A glutamate in a surface loop of the target, a bacterial Rieske domain-containing protein, meets asparagine, histidine and arginine from the starting antibody's heavy chain. Around it lie more glutamates and a patch of valine, proline and exposed backbone.

Target: MDDGFVRIASLAEVPDGEMRAYDLVAGRVALAHVENEMFAFSDECTHEGCSLAEGVLGEQEETVVCPCHGSEFDLRSGEPVEGPAEDPVPVFAVRVTDGWIEVRPATEA

Starting antibody Fv: VH: QVQLVQSGAEVKKPGASVKVSCKAFGYNFSYVNLHWVRQAPGQGLEWVGWIFTRSGDTNYAQKFQGRVTMTRDTSISTAYMELSRLRSDDTAVYYCARRYQGRPGISIWGQGTMVTVSS VL: DIQMTQSPSSVSASVGDRVTIACRASESISNLLNWYQQRPGKAPQLLIYAASRLQSGVPSRFSGSGSGTDFTLTINSLQPEDFATYYCQQSRRFPPTFGGGTKLEIK

A model of the two together, with the target as the first chain:
Amino acid sequence: MDDGFVRIASLAEVPDGEMRAYDLVAGRVALAHVENEMFAFSDECTHEGCSLAEGVLGEQEETVVCPCHGSEFDLRSGEPVEGPAEDPVPVFAVRVTDGWIEVRPATEA
Amino acid sequence: QVQLVQSGAEVKKPGASVKVSCKAFGYNFSYVNLHWVRQAPGQGLEWVGWIFTRSGDTNYAQKFQGRVTMTRDTSISTAYMELSRLRSDDTAVYYCARRYQGRPGISIWGQGTMVTVSS
Amino acid sequence: DIQMTQSPSSVSASVGDRVTIACRASESISNLLNWYQQRPGKAPQLLIYAASRLQSGVPSRFSGSGSGTDFTLTINSLQPEDFATYYCQQSRRFPPTFGGGTKLEIK
């Protein structure tokens, strides 16, 4: 892992239109599979810590909706689109290599 | 297409309660914050509160705490707002409204329900 | 709560005029400012979201700008259907709050 990517799941584990959460050393990470693109972000909603992977993709599949209070975050930036959450969720670099999903956890600020 | 259709106009006496319904069409009722916004005659828009349709959790503007109750019945895709201990300054059009997910801004509005409070 | 102050409260203008409406937030709201048009007897309609993005179906004569605390809505070449009341609304902080409105009247 010279480039900091960690293999966390096979592509088959996260079907198109679905989300899954995985525990990494650096924290719990959600994966969202939208058509030909994979998104990786912190699974912890910034409002009260609910699992974002347990929620749904928004109507345009550009956001995730938290299952607890309906906070909505942009999949690319992690920025809140609607509250009650007011702070962004961390987003992570993600790639698919030979049918495997790899994520680079938080980079240093 | 997504539509919100509200119950008809109400005339109430001070001290009574009113319950306004908002029925969603287009199978968009799940996982949304449904807003309630009112507008007194000749006045601006005033946010009353919202309900998250999945869980039923609510948030109310401070001004309405203790007098407003928002509920929903997911089996018929309908939300309700009940306002109690009515007074004449509660006379307003009450709107239910929601965002189209993925964008800020409230883009889908019901037609409004006029509530008139008079003796 | 974030207070939203609109100015002017009313403006008279003619068809073809350019009109600018201002909205100020009591604290920074980044670009999370929405604009609504309300015609008499109708529900509000979203015009602009995220300060400058046109809602689908909104004519290009409408534009929005600003960030932080100061925002403007501009209508180029007014049309008869544009005579309405305009509201700004912030979505940065709970609870969402509206400006007091600007009534645009035909001269």

Every structure and outcome here comes from computation rather than experiment. Residues are numbered sequentially along each chain, and each candidate is built on the best design so far, called the working design.

## Candidate 1: P104R/L32Y

Heavy-chain P104 only grazes target V81, and light-chain L32 has no stable contact. With both replacements, the candidate scores about level with the working design and is not kept. R104 forms a salt bridge with target E79 and Y32 hydrogen-bonds to the backbone of target P80, but heavy-chain Y100 and Q101 lose contacts with target E59, which may cancel the gains.

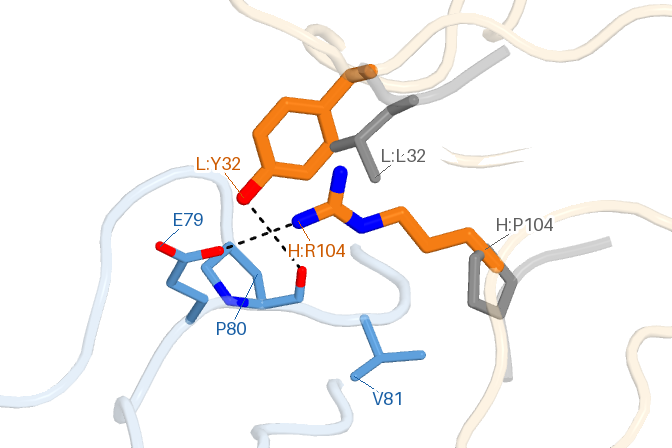
Heavy-chain P104R and light-chain L32Y, with old side chains in gray, new ones in orange and target E79, P80 and V81 in blue. These views use one predicted model apiece and draw its polar contacts as dashes; some don't hold up in repeat predictions, and the text doesn't count them.

## Candidate 2: R92K/R93N

Light-chain R92 hydrogen-bonds to the backbone of target E86, while neighboring R93 makes a salt bridge with its side chain. The pair of replacements scores far below the working design, and no reliable binding arrangement emerges. Lysine keeps the charge but asparagine does not, so E86 may be left without its partner.

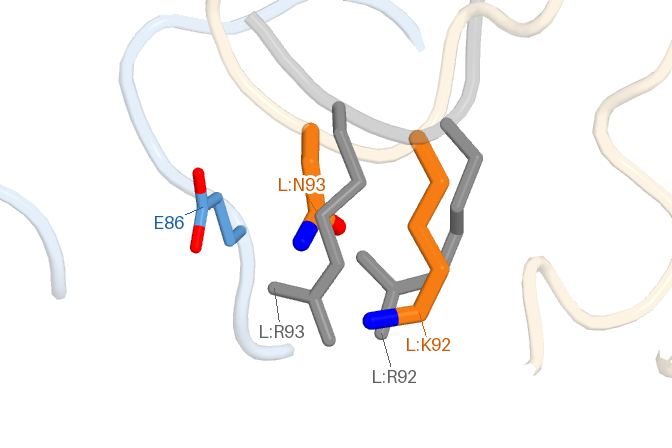
Light-chain R92K/R93N beside target E86.

## Candidate 3: H35Y/D57N

Heavy-chain H35 hydrogen-bonds to target E82, and heavy-chain D57 to target H69. This candidate scores below the working design. Its placement is uncertain, though tyrosine could be too long to take over histidine's bond.

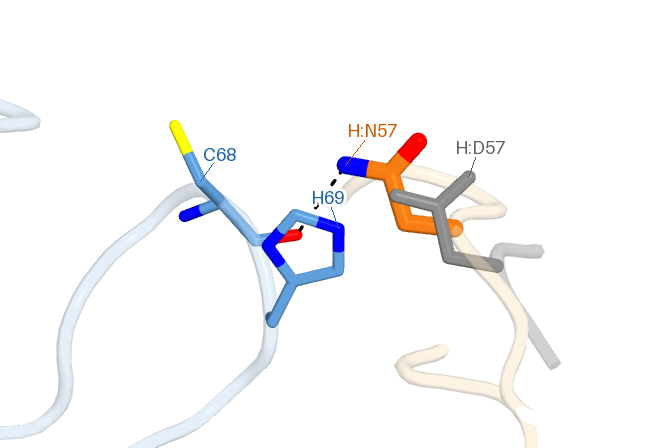
Heavy-chain D57N near target C68 and H69.

## Candidate 4: R99S/R103S

In the heavy chain, R99 forms salt bridges with target E72 and E82, while R103 brushes target Q60 and V81. The double serine scores far below the working design. There is no dependable structure to inspect, but removing positive charge opposite an acidic surface is a likely cause.

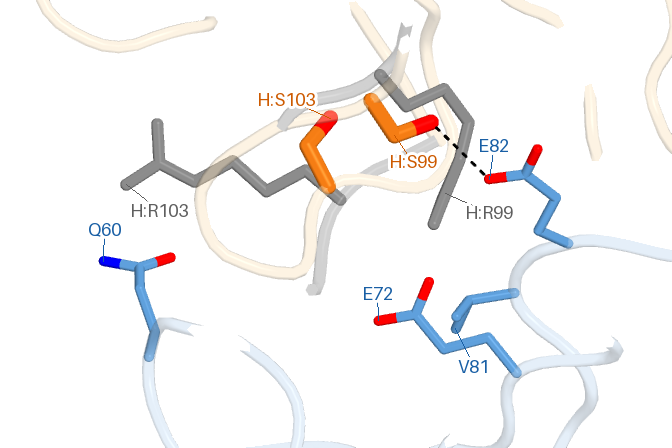
Heavy-chain R99S/R103S with target Q60, E72, V81 and E82.

## Candidate 5: Y31V/F94Y

Heavy-chain Y31 rests against target V56, V65 and P67, and the backbone of light-chain F94 hydrogen-bonds to target E86. The result scores far below the working design and cannot be placed with confidence. Valine may be too small to cover the hydrophobic patch, although the light-chain replacement could also contribute.

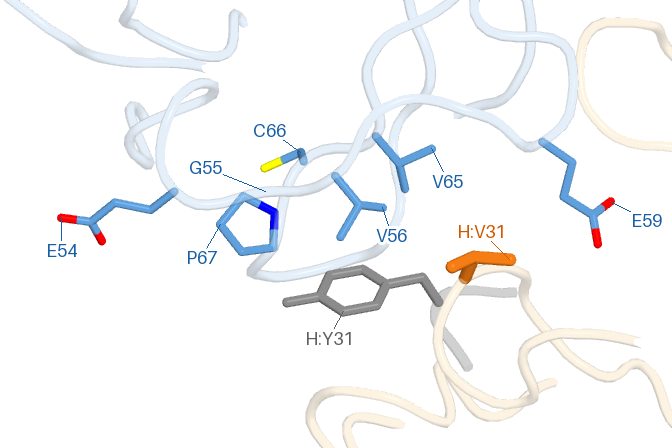
Heavy-chain Y31V facing target V56, V65 and P67.

## Candidate 6: Y31F/R99L

Heavy-chain Y31 keeps its ring over that patch, while leucine replaces heavy-chain R99, the partner of target E72 and E82. This scores far below the working design, with an unsettled geometry. Leucine cannot form salt bridges, making it the likelier culprit.

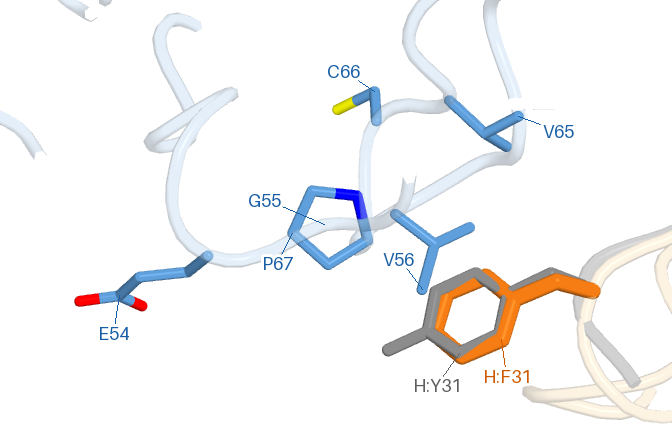
Heavy-chain Y31F against target V56, V65 and P67.

## Candidate 7: F52Y/R98N

Heavy-chain F52 lies against target V65 and the stretch from P67 to G70, and heavy-chain R98 pairs with target E59. Together the replacements score far below the working design. With no trustworthy complex, a crowded hydroxyl and a lost salt bridge both remain possible explanations.

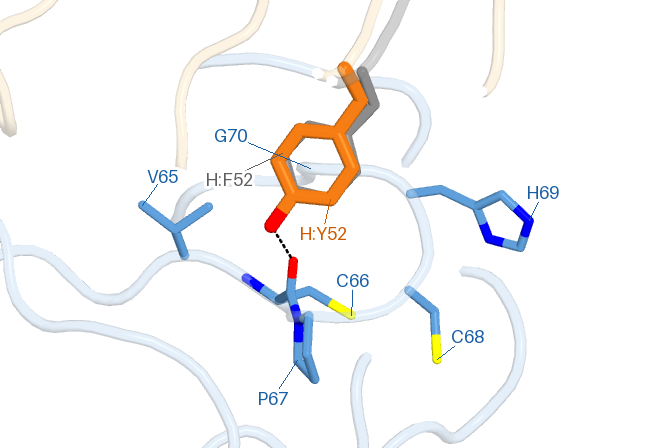
Heavy-chain F52Y alongside target V65 through G70.

## Candidate 8: S55N/L32Y

Heavy-chain S55 hydrogen-bonds to the backbone of target C68, whereas light-chain L32 makes no lasting contact. The candidate scores above the working design, so both replacements carry forward.

N55 preserves the C68 bond, and Y32 reaches the backbone of target P80. In the heavy chain, Y31 gains target G55 and F52 lets go of target V65. The added hydrogen bond plausibly helps, but it brought no net gain in candidate 1, so the credit stays with the pair.

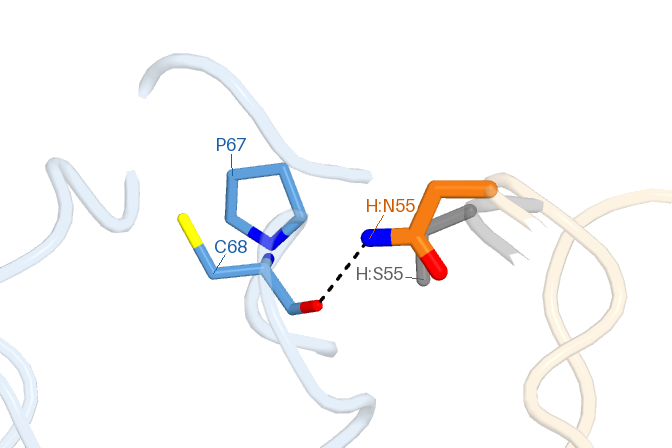
Heavy-chain S55N next to target P67 and C68.

## Candidate 9: R103Y/R92N

Heavy-chain R103 now hydrogen-bonds to target Q60, and light-chain R92 to the backbone of target E86. Replacing both scores far below the working design. The binding mode is unclear, but the lost charges may matter near so many glutamates, even without direct salt bridges.

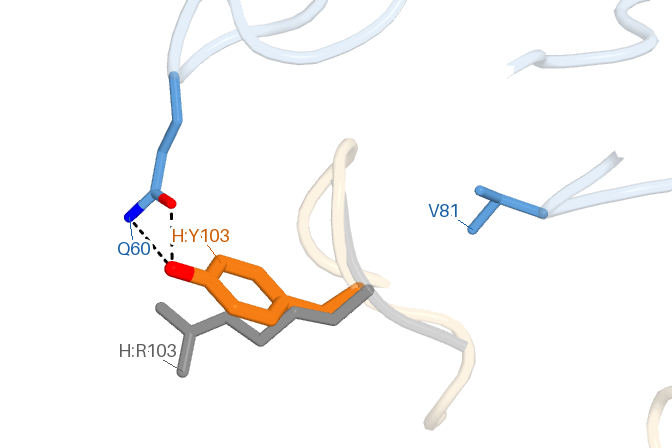
Heavy-chain R103Y near target Q60 and V81.

## Candidate 10: D57N/Q101W

Heavy-chain D57 touches target H69. Heavy-chain Q101 fits against target G58, E59 and E72, with backbone-mediated hydrogen bonds to E59 and Q60. The candidate scores far below the working design and yields no reliable structure. Tryptophan is perhaps too bulky for glutamine's niche.

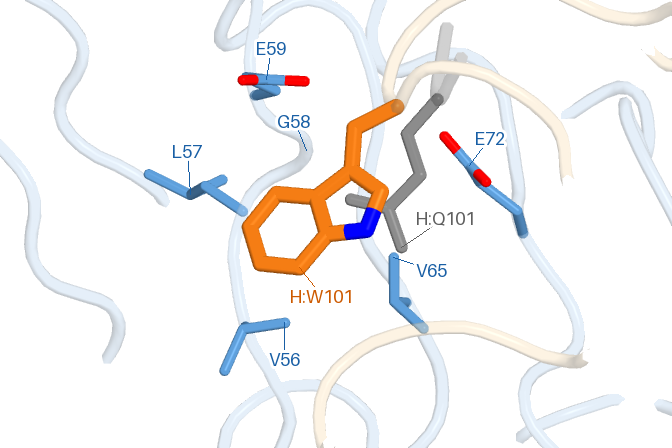
Heavy-chain Q101W among target G58, E59, V65 and E72.

## Candidate 11: R99W/Q101H

Rings replace heavy-chain R99, which bridges target E72 and E82, and heavy-chain Q101, which bonds to target E59 and Q60. They score far below the working design. The new contacts are uncertain, but as with serine and leucine, a neutral residue at 99 probably leaves the glutamates poorly compensated.

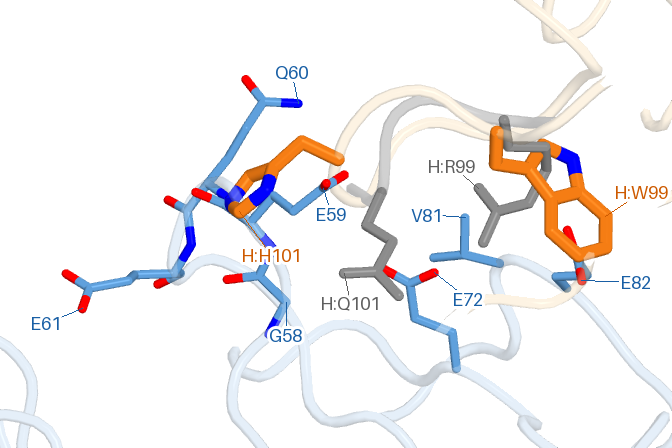
Heavy-chain R99W/Q101H laid onto the earlier design's pose, with target E59, E72 and E82.

## Candidate 12: N33K/D57T

Heavy-chain N33 hydrogen-bonds to target E82, and heavy-chain D57 leans on target H69. Scoring above the working design, this candidate takes its place.

K33 makes a salt bridge with E82 and hydrogen-bonds to the target backbone at G70 and G83. T57 keeps the H69 contact, while heavy-chain W50 loses touch with E82. Lysine's reach and charge seem well suited to a carboxylate flanked by backbone carbonyls, though removing aspartate's negative charge may help too.

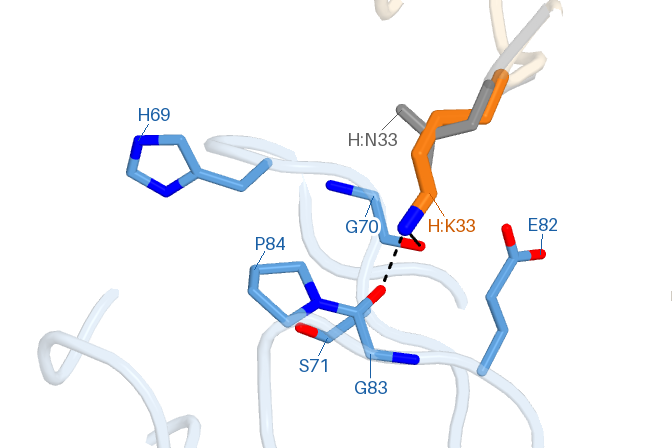
Heavy-chain N33K with target G70, E82 and G83.

## Candidate 13: Y31V/G102Y

Heavy-chain Y31 covers target G55, V56, V65 and P67, and the backbone of heavy-chain G102 bonds to target E72. This combination scores far below the working design. V31 touches only target V56 and E59, while Y102 trades the E72 bond for one to target Q60 and leans on E62. Other contacts shift too, suggesting that the size changes reseat the loops less favorably.

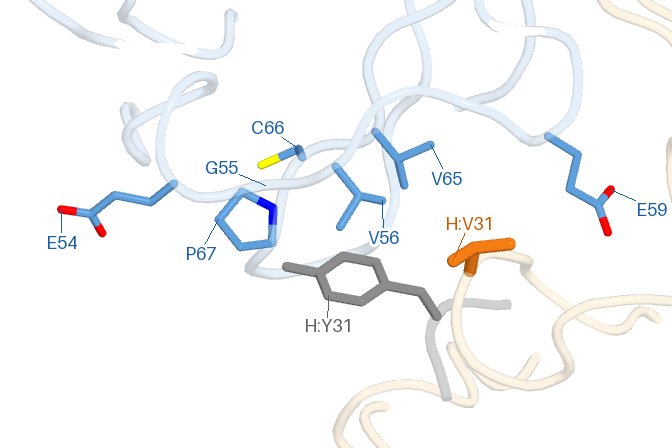
Heavy-chain Y31V with target V56, E59, V65 and P67.

## Candidate 14: K33N/Y100N

Heavy-chain K33, paired with target E82, reverts to asparagine, and heavy-chain Y100, lying on target E59 and Q60, becomes asparagine too. The outcome is a score far below the working design. N33 has a hydrogen bond in place of the salt bridge, N100 holds no stable contact, and heavy-chain Y31 loses most of its patch. Extra packing by heavy-chain W50 apparently cannot compensate.

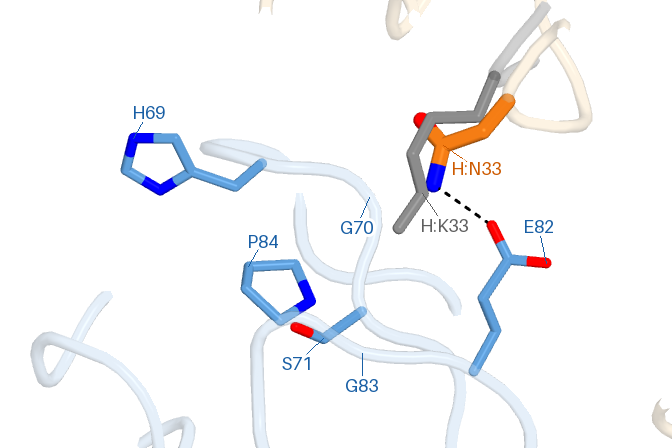
Heavy-chain K33N beside target G70, E82 and G83.

## Candidate 15: Y100H/R93N

Heavy-chain Y100 contacts target E59 and Q60, and light-chain R93 pairs with target E86. These replacements score far below the working design. H100 retains only Q60, and N93 touches E86 without a salt bridge. The bridge from heavy-chain K33 to target E82 also goes, so lost charge pairing is a likely reason.

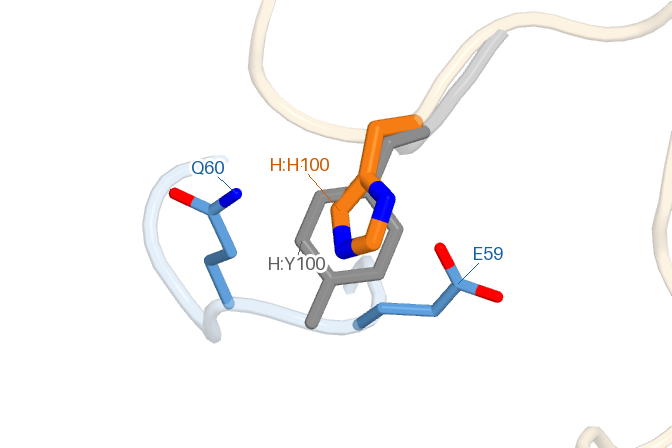
Heavy-chain Y100H near target E59 and Q60.

## Candidate 16: R54F/Y100K

Heavy-chain R54 sits against target P67 and bonds to its backbone, while heavy-chain Y100 covers target E59 and Q60. The candidate scores below the working design. F54 still touches P67 but cannot make the hydrogen bond, and K100 only skims E59 and Q60. Positive charge, it seems, needs the right placement.

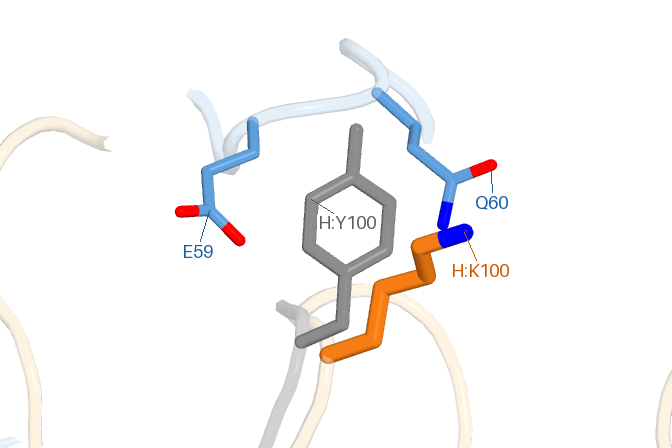
Heavy-chain Y100K near target E59 and Q60.

## Candidate 17: Y100I/P104R

In the heavy chain, Y100 lies on target E59 and Q60, and P104 now rests on target V81. The pair scores above the working design and is kept. I100 retains only Q60, and R104 just grazes V81, without the E79 salt bridge of candidate 1. These contacts do not explain the gain, although longer-range attraction to the acidic surface might.

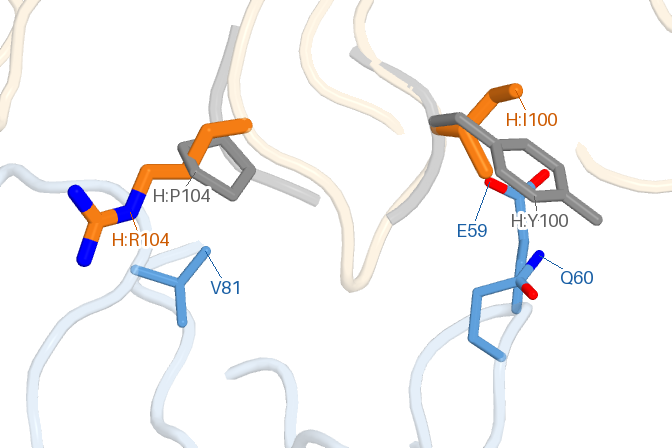
Heavy-chain Y100I/P104R with target E59, Q60 and V81.

## What the target wants

Candidate 17 is the best design overall and scores far above the start, with a confidently predicted interface. It carries heavy-chain N33K/S55N/D57T/Y100I/P104R and light-chain L32Y.

Final design: VH: QVQLVQSGAEVKKPGASVKVSCKAFGYNFSYVKLHWVRQAPGQGLEWVGWIFTRNGTTNYAQKFQGRVTMTRDTSISTAYMELSRLRSDDTAVYYCARRIQGRRGISIWGQGTMVTVSS VL: DIQMTQSPSSVSASVGDRVTIACRASESISNYLNWYQQRPGKAPQLLIYAASRLQSGVPSRFSGSGSGTDFTLTINSLQPEDFATYYCQQSRRFPPTFGGGTKLEIK

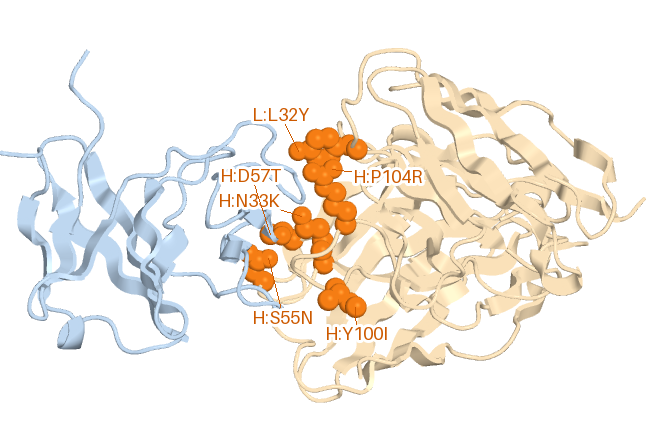
The whole final complex, with the target pale blue, the binder pale orange and side chains that differ from the start as orange spheres.

Above all, the predictions favor positive side chains placed against the target's glutamates. In the heavy chain, K33 and R99 converge on target E82, supported by a hydrogen bond from H35. R99 also reaches target E72, R98 pairs with target E59, and R103 now pairs with target E62. Light-chain R93 serves target E86.

Around those charges, the favored design keeps aromatic rings at heavy-chain 31 and 52, over the surface surrounding target P67. Hydrogen-bond donors at heavy-chain 54 and 55 and light-chain 32 meet the target backbone, while heavy-chain Q101 and G102 fit closely by target E59 and E72.

The predictions argue against neutralizing the interface arginines, shrinking heavy-chain Y31 or adding bulk at heavy-chain 101 and 102. Because every replacement comes with a partner, these preferences for single positions remain inferences.